The target is the bacterial ribosomal silencing factor RsfS.

Target sequence: MEERELLRKIIGLLDDKKGEDIVAFKINEVSSLADYILICTANSEVHARALAETLIEEMKKKGVSYIAVEGKENSQWICVDYGEIIVHIMTAASREFYHLESIWGACEKITSESIDVGK

Starting antibody Fv, numbered sequentially along each chain (H: marks heavy, L: light, and target residues have no prefix): VH: QVQLVQSGAEVKKPGASVKVSCKASGYTDTHYTMNWMRQAPGQGLEWMGWIGSKSGRTKYADKFQGRVTFTLDTSISTAYMELSRLRSDDTAVYYCARQDSLTLALDYWGQGTLVTVSS VL: DVVMTQSPLSLPVTLGQPASISCRSSQSVYNKFLGNLLHWYLQKPGQSPQLLIYKASNRDSGVPDRFSGSGSGTDFTLKISRVEAEDVGVYYCMQTKDEPLTFGQGTKLEIK

In silico complex, binder last:
Amino acid sequence: MEERELLRKIIGLLDDKKGEDIVAFKINEVSSLADYILICTANSEVHARALAETLIEEMKKKGVSYIAVEGKENSQWICVDYGEIIVHIMTAASREFYHLESIWGACEKITSESIDVGK
Amino acid sequence: QVQLVQSGAEVKKPGASVKVSCKASGYTDTHYTMNWMRQAPGQGLEWMGWIGSKSGRTKYADKFQGRVTFTLDTSISTAYMELSRLRSDDTAVYYCARQDSLTLALDYWGQGTLVTVSS
Amino acid sequence: DVVMTQSPLSLPVTLGQPASISCRSSQSVYNKFLGNLLHWYLQKPGQSPQLLIYKASNRDSGVPDRFSGSGSGTDFTLKISRVEAEDVGVYYCMQTKDEPLTFGQGTKLEIK
Repeated sequence: MEERELLRKIIGLLDDKKGEDIVAFKINEVSSLADYILICTANSEVHARALAETLIEEMKKKGVSYIAVEGKENSQWICVDYGEIIVHIMTAASREFYHLESIWGACEKITSESIDVGK
Repeated sequence: QVQLVQSGAEVKKPGASVKVSCKASGYTDTHYTMNWMRQAPGQGLEWMGWIGSKSGRTKYADKFQGRVTFTLDTSISTAYMELSRLRSDDTAVYYCARQDSLTLALDYWGQGTLVTVSS
Repeated sequence: DVVMTQSPLSLPVTLGQPASISCRSSQSVYNKFLGNLLHWYLQKPGQSPQLLIYKASNRDSGVPDRFSGSGSGTDFTLKISRVEAEDVGVYYCMQTKDEPLTFGQGTKLEIK
């Protein structure tokens, strides 16, 4: 599955489950960690855990398995690594405190609105 | 040249409340958290929590939960910390400090406000 | 809570000689995206703390190059290659990896 198509599926899943402020950055030209990082806001630790669990379950049904999951015990910031795409699910407070987006500010930004336009 | 200027020293009786102000001046385009710390005489530094500079979101250290309130007046670039039900062991110098969004360090500190709680 | 432990707590040094301060955290302060979230401050007598080193090893703007930081994960060191009179004060390490944000106990550097 192409990484852009996988990104679209992940954005759709998180949006359907009320993930907020979903943004991705195309980082492949500046980092070897992944092609994309995706950041999603959860409204609580419980919601963050639910988003991560739903993501993992639905991706597995599509034949896509994660490489690693971090932050399950600290649900303020959960990271699900799919290889080409790294998914960050953060509470609003954690997202505000860590400013993870600031690192990638010069990269191409993709939103749920723009993902279908920029094919 | 970001500068944080705090309100003057206060003397309070046990059971009272104190409200310390922290006025930011100088140039900034970015979101940051304003953090509050205190330092009892001859002691180390203790983090009390933060307030988001634009969101107004607050996080309080567990020790102060229920006694401290952070507020903002964005029209005058001023953050406030109010501590209620004062005890003699609340005697300390109280500091505000900004968190830098890239380094995550507290890079600019106010000059400190001495609060003395005595009967 | 992440406990930050500094050693030594009192550090008398002869002018012009090196100084070394250790900071150990009870849990790793490393994040693979943000780096080592460990910072060093100097509080000179009668002043508020000032940032010296951010993210373990990066000098803040205007900090003399005689200050250097090293370490990763749980073990960190601040070094002063040649101590000057203006270096007197209390040195703190502080972590921003996990809430609550926590400081070491402080290391008081004095000229003997």

All structures and outcomes here are computed rather than measured, and may not reflect real binding.

The first variant combines G to R at position H:52, in CDR-H2, with L to Y at position L:34, in CDR-L1. The predicted consequence is a large loss of binding against the starting design, which remains the reference. H:G52 only grazes E96, while L:L34 rests against W77, Y98 and I103. The variant cannot be placed reliably on the target. Either larger side chain might crowd the interface.

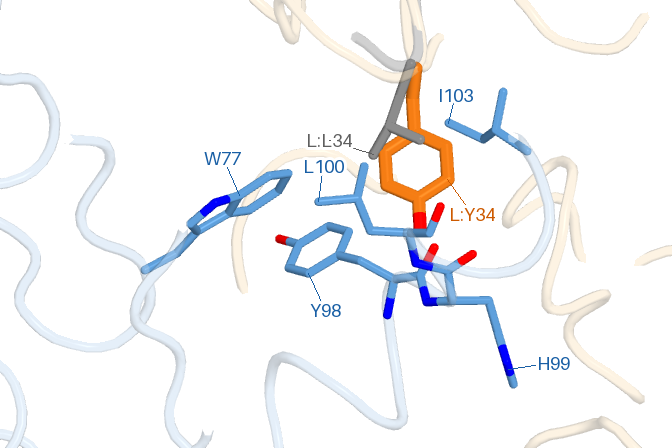
L to Y at position L:34, overlaid on the reference pose near W77, Y98 and I103, with the old side chain gray, the new one orange and target residues blue. In every panel, a dashed line is a polar contact in that particular model; the description keeps to bonds found in a majority of the models.

G to L at position H:52 would, on this prediction, make binding weaker. The leucine reaches A93, E96 and F97, and H:K54 gains a backbone hydrogen bond to E96. However, H:W50 loses A93 and E96, and H:R57 loses A92, so filling this space appears to cost the neighbors.

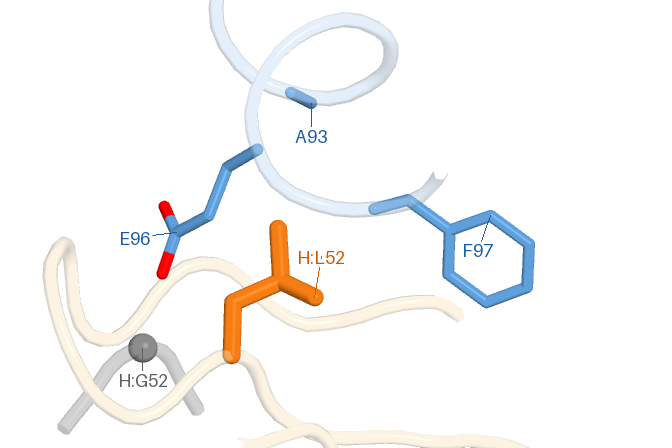
G to L at position H:52, beside A93, E96 and F97.

With F to V at position L:33, in CDR-L1, the variant is predicted to be a far worse binder than the reference. The phenylalanine lies in a largely hydrophobic patch formed by L33, C79, I86 and H88. With valine, no dependable complex emerges, probably because it is too short to fill the patch.

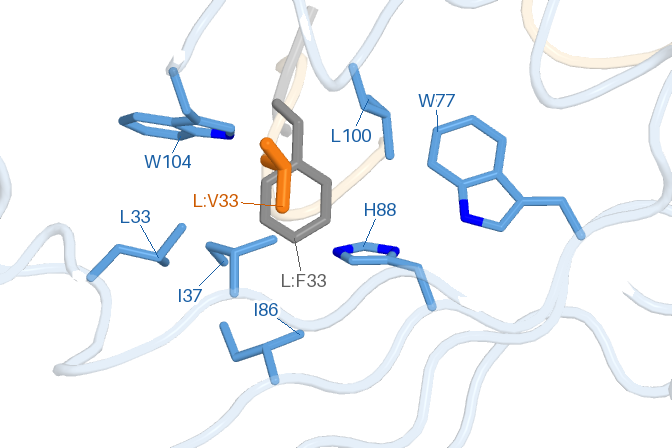
F to V at position L:33, among L33, I86, H88 and W104.

Checked in silico, R to Y at position H:57 (CDR-H2) with L to V at position H:104 (CDR-H3) looks like a downgrade. The tyrosine keeps A93 but gives up the arginine's contact with A92 and salt bridge to E96. The valine keeps Y98 and adds F97. New hydrogen bonds form nearby, but H:W50 loses E96 and H:L102 loses S102. Neither edit can be blamed alone.

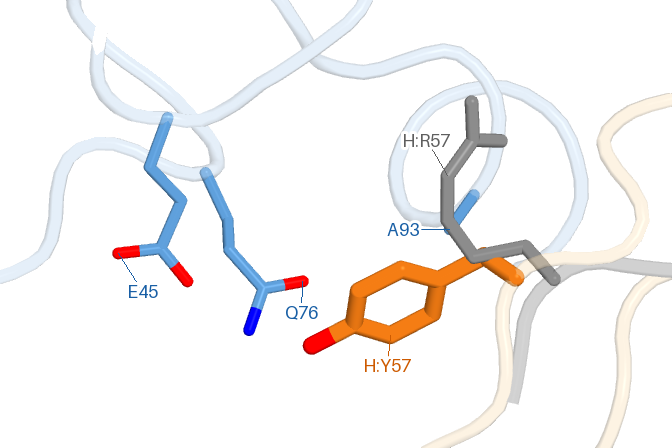
R to Y at position H:57, near E45, Q76 and A93, with the reference overlaid on the new pose.

Pairing G to R at position H:52 with R to I at position H:57 looks like a large step backward in predicted binding. No convincing complex is found. Isoleucine cannot keep the salt bridge to E96, and both variants with arginine at H:52 have fared badly, although that edit is not isolated.

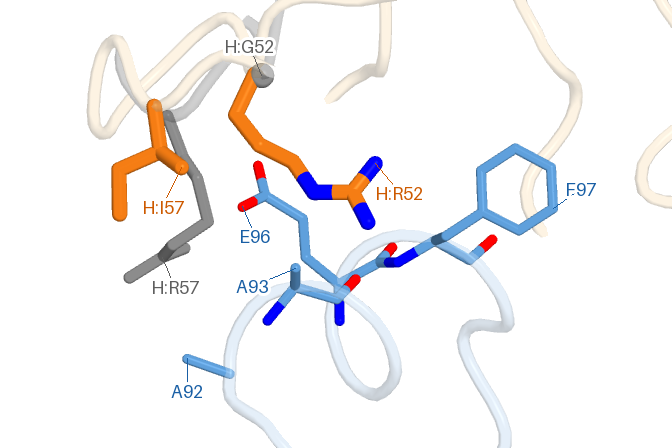
G to R at position H:52 and R to I at position H:57, overlaid near A92, A93, E96 and F97.

With W to L at position H:50 (CDR-H2) and F to Y at position L:33, predicted binding ranks far below the reference. The tryptophan covers A93, E96 and F97, and the phenylalanine occupies the hydrophobic patch. The variant's placement is uncertain. Losing the broad indole ring is a plausible cause, but the added hydroxyl could also matter.

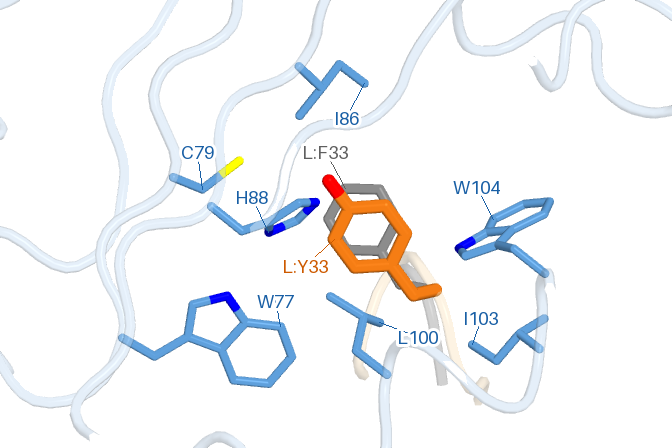
F to Y at position L:33, overlaid near C79, I86 and H88.

For G to N at position H:52 with S to R at position H:55, both in CDR-H2, the computed result is a large loss of binding. H:S55 forms a hydrogen bond to E96, which H:G52 also approaches. The variant has no well-defined binding mode; larger residues may disturb this close fit.

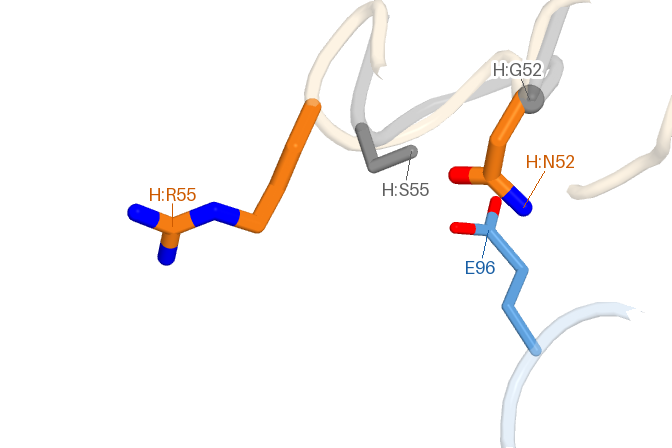
S to R at position H:55 and G to N at position H:52, overlaid beside E96.

G to L at position H:52 with K to R at position L:32, in CDR-L1, is predicted to make binding stronger. The leucine again meets A93, E96 and F97 at its neighbors' expense. The salt bridge from L:32 moves from E70 to D81, L:F33 gains W104, and H:K54 and H:S55 gain backbone hydrogen bonds to E96. Because the leucine alone was unfavorable, the arginine makes the difference here, perhaps through its longer reach. This variant becomes the reference.

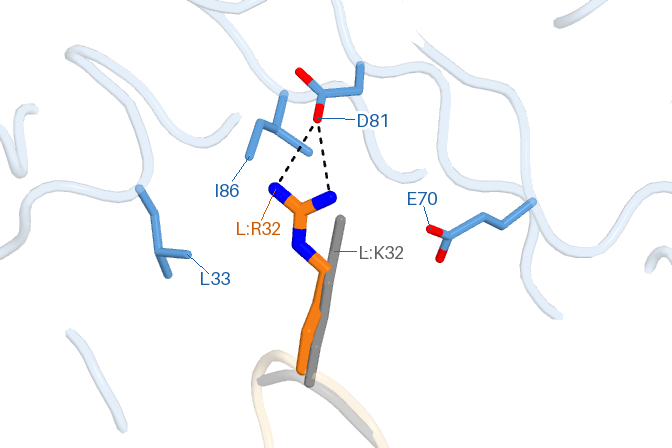
K to R at position L:32, near E70 and D81.

The variant with K to N at position H:54 (CDR-H2) and F to S at position L:33 is modelled as a far worse binder. In the reference, H:K54 lies against E96 and L:F33 fills the hydrophobic patch. The new contacts cannot be assigned, but the earlier valine result suggests that losing the ring is enough to explain the decline.

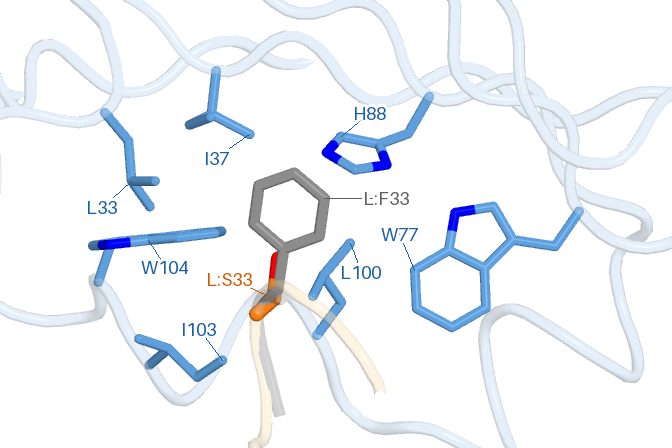
F to S at position L:33, overlaid near L33, H88 and W104.

In silico, R to L at position H:57 looks like an upgrade, and it is carried into the reference. Both side chains touch A93, so the contacts do not explain the gain. The arginine no longer shows a salt bridge to E96 in this background, and leucine may better suit the small nonpolar surface.

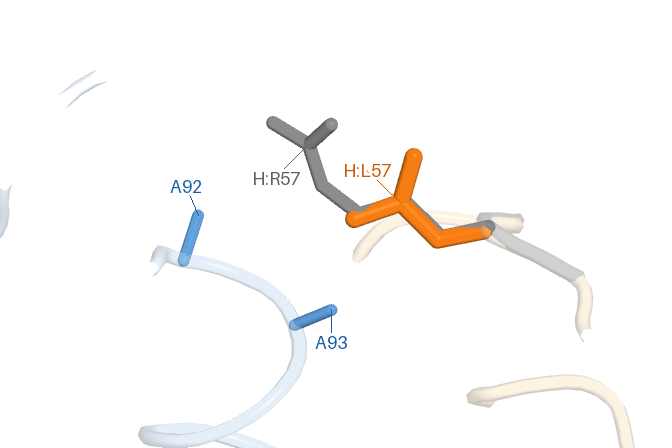
R to L at position H:57, beside A92 and A93.

Together, S to G at position H:55, R to K at position L:32 and L to D at position L:34 look like a major setback for predicted binding. No trustworthy placement results. The edits remove a hydroxyl bonded to E96, replace an arginine now bridging E70 and D81, and put a negative charge beside W77 and Y98. Any of these could contribute.

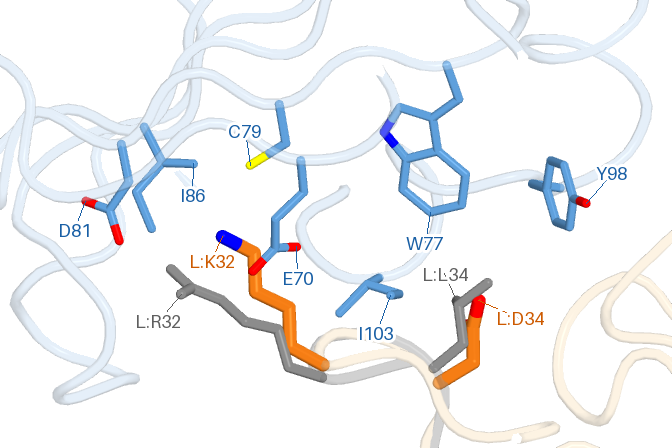
R to K at position L:32 and L to D at position L:34, overlaid near E70, W77, D81 and Y98.

With H to Y at position H:31 (CDR-H1) and K to F at position L:97 (CDR-L3), predicted binding ranks alongside the reference, which is retained. Either residue at H:31 merely brushes H99. The hydrogen bond from L:97 to Y98 uses the backbone and survives the edit. L:F33 gains L100 and L:L34 gains I103, without evident benefit.

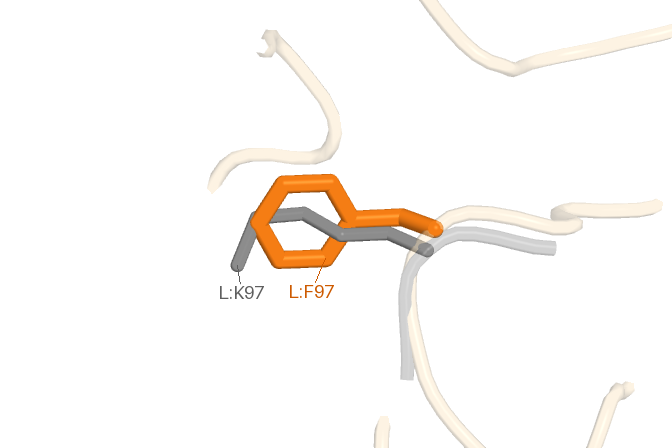
K to F at position L:97, with no target residue close enough to draw.

S to T at position H:101 (CDR-H3) with V to L at position L:29 (CDR-L1) makes no appreciable difference to computed binding. Threonine meets H99 as serine does, and neither residue at L:29 engages the target consistently. These conservative edits are not kept.

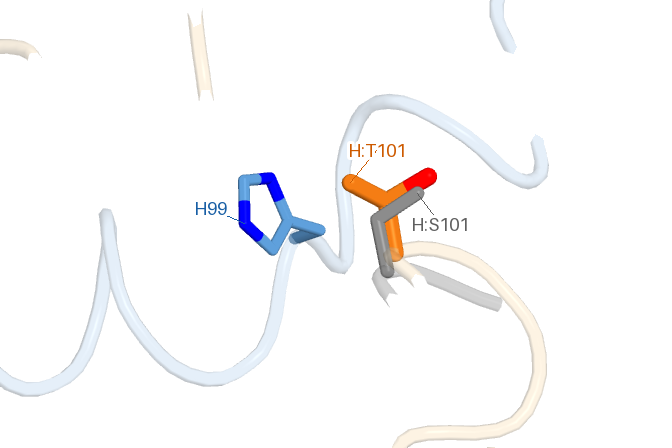
S to T at position H:101, beside H99.

G to R at position H:56 (CDR-H2), with K to F at position L:97 and P to K at position L:100 (both CDR-L3), would on this prediction strengthen binding. Neither H:56 nor L:100 makes lasting target contact before or after, and L:97 keeps its bond to Y98. Elsewhere, L:F33 gains the target's L100, and L:L34 gains L100 and I103. Similar gains accompanied L:F97 earlier without helping, so the cause is unclear, though it may involve loop shape or charge. All three edits enter the reference.

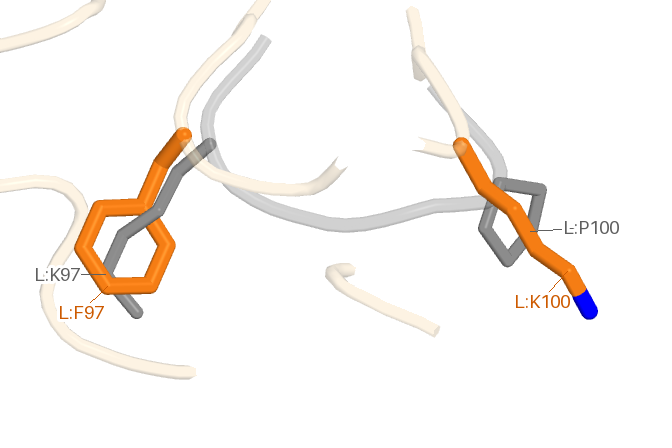
K to F at position L:97 and P to K at position L:100, with no target residue close enough to draw.

The variant with L to F at position H:102 (CDR-H3) and F to Y at position L:33 is predicted to bind about as well as the reference, and is not adopted. H:102 still touches S102. The tyrosine trades C79 and I86 for I37, W77 and W104 and forms a hydrogen bond to H88, while L:L34 loses W77 and L100. This tolerance points to H:50 as the likelier problem in the earlier L:Y33 variant, although the backgrounds differ.

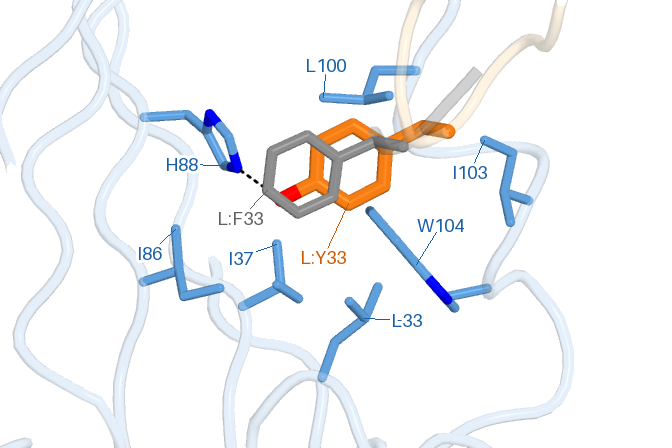
F to Y at position L:33, among L33, I37, H88 and W104.

Computed alone, H to Y at position H:31 looks neutral and is not kept. The residue remains at the fringe of H99, and L:L34 loses L100 at no apparent cost.

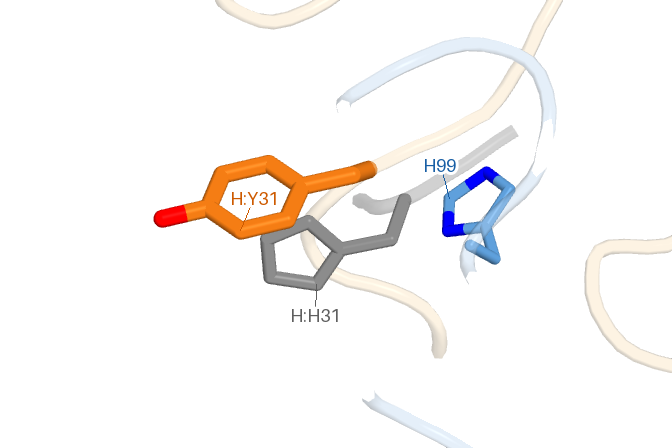
H to Y at position H:31, near H99.

L to K at position L:34 looks like an even trade in predicted binding, so the reference stands. The lysine gives up W77, Y98 and I103 as packing partners, keeps L100 and forms a hydrogen bond to the backbone of Y98. New contacts with E96 from H:H31 and H:K54 may help compensate.

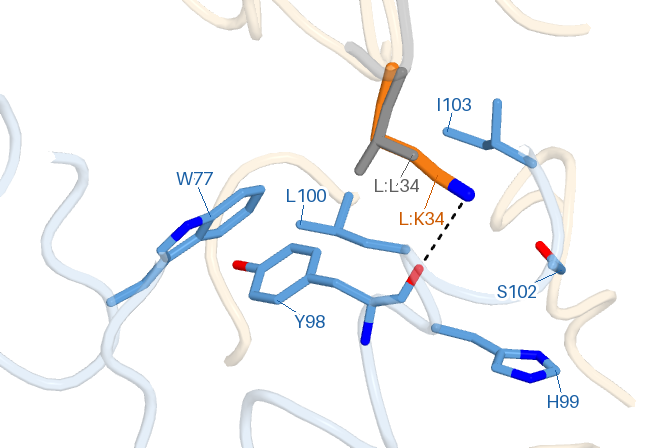
L to K at position L:34, near W77, Y98, L100 and I103.

The best design overall carries H:L52, H:R56, H:L57, L:R32, L:F97 and L:K100. It is predicted to bind far better than the start, with a confidently modelled interface.

Final sequence: VH: QVQLVQSGAEVKKPGASVKVSCKASGYTDTHYTMNWMRQAPGQGLEWMGWILSKSRLTKYADKFQGRVTFTLDTSISTAYMELSRLRSDDTAVYYCARQDSLTLALDYWGQGTLVTVSS VL: DVVMTQSPLSLPVTLGQPASISCRSSQSVYNRFLGNLLHWYLQKPGQSPQLLIYKASNRDSGVPDRFSGSGSGTDFTLKISRVEAEDVGVYYCMQTFDEKLTFGQGTKLEIK

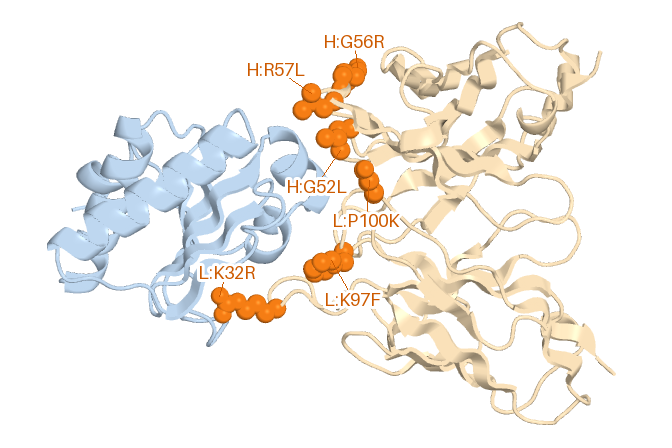
The whole final complex, with the target pale blue, the binder pale orange and side chains that differ from the start as orange spheres.

The predictions favor a binder that engages two areas of RsfS. One is the hydrophobic patch around L33, C79, I86 and H88, which calls for an aromatic ring at L:33, either phenylalanine or, in one background, tyrosine. Beside it, arginine at L:32 pairs with D81, and L:34 accepts leucine or lysine, both of which offer an aliphatic stretch.

The other is the mostly helical segment from A92 to I103. Here the favored design surrounds F97 with H:W50, H:L52, H:Q99 and L:L101, covers A92 and A93 with H:L57, and meets Y98 with H:L104. Hydrogen bonds run from H:S55 and the H:K54 backbone to E96, from L:E99 to S94, and from the L:97 backbone to Y98. Leucine at H:52 is supported only in company with L:R32.

The predictions argue most clearly against a small residue at L:33. Arginine or asparagine at H:52, aspartate at L:34, and replacement of H:W50 or H:S55 also look unfavorable, although that evidence comes only from combined edits.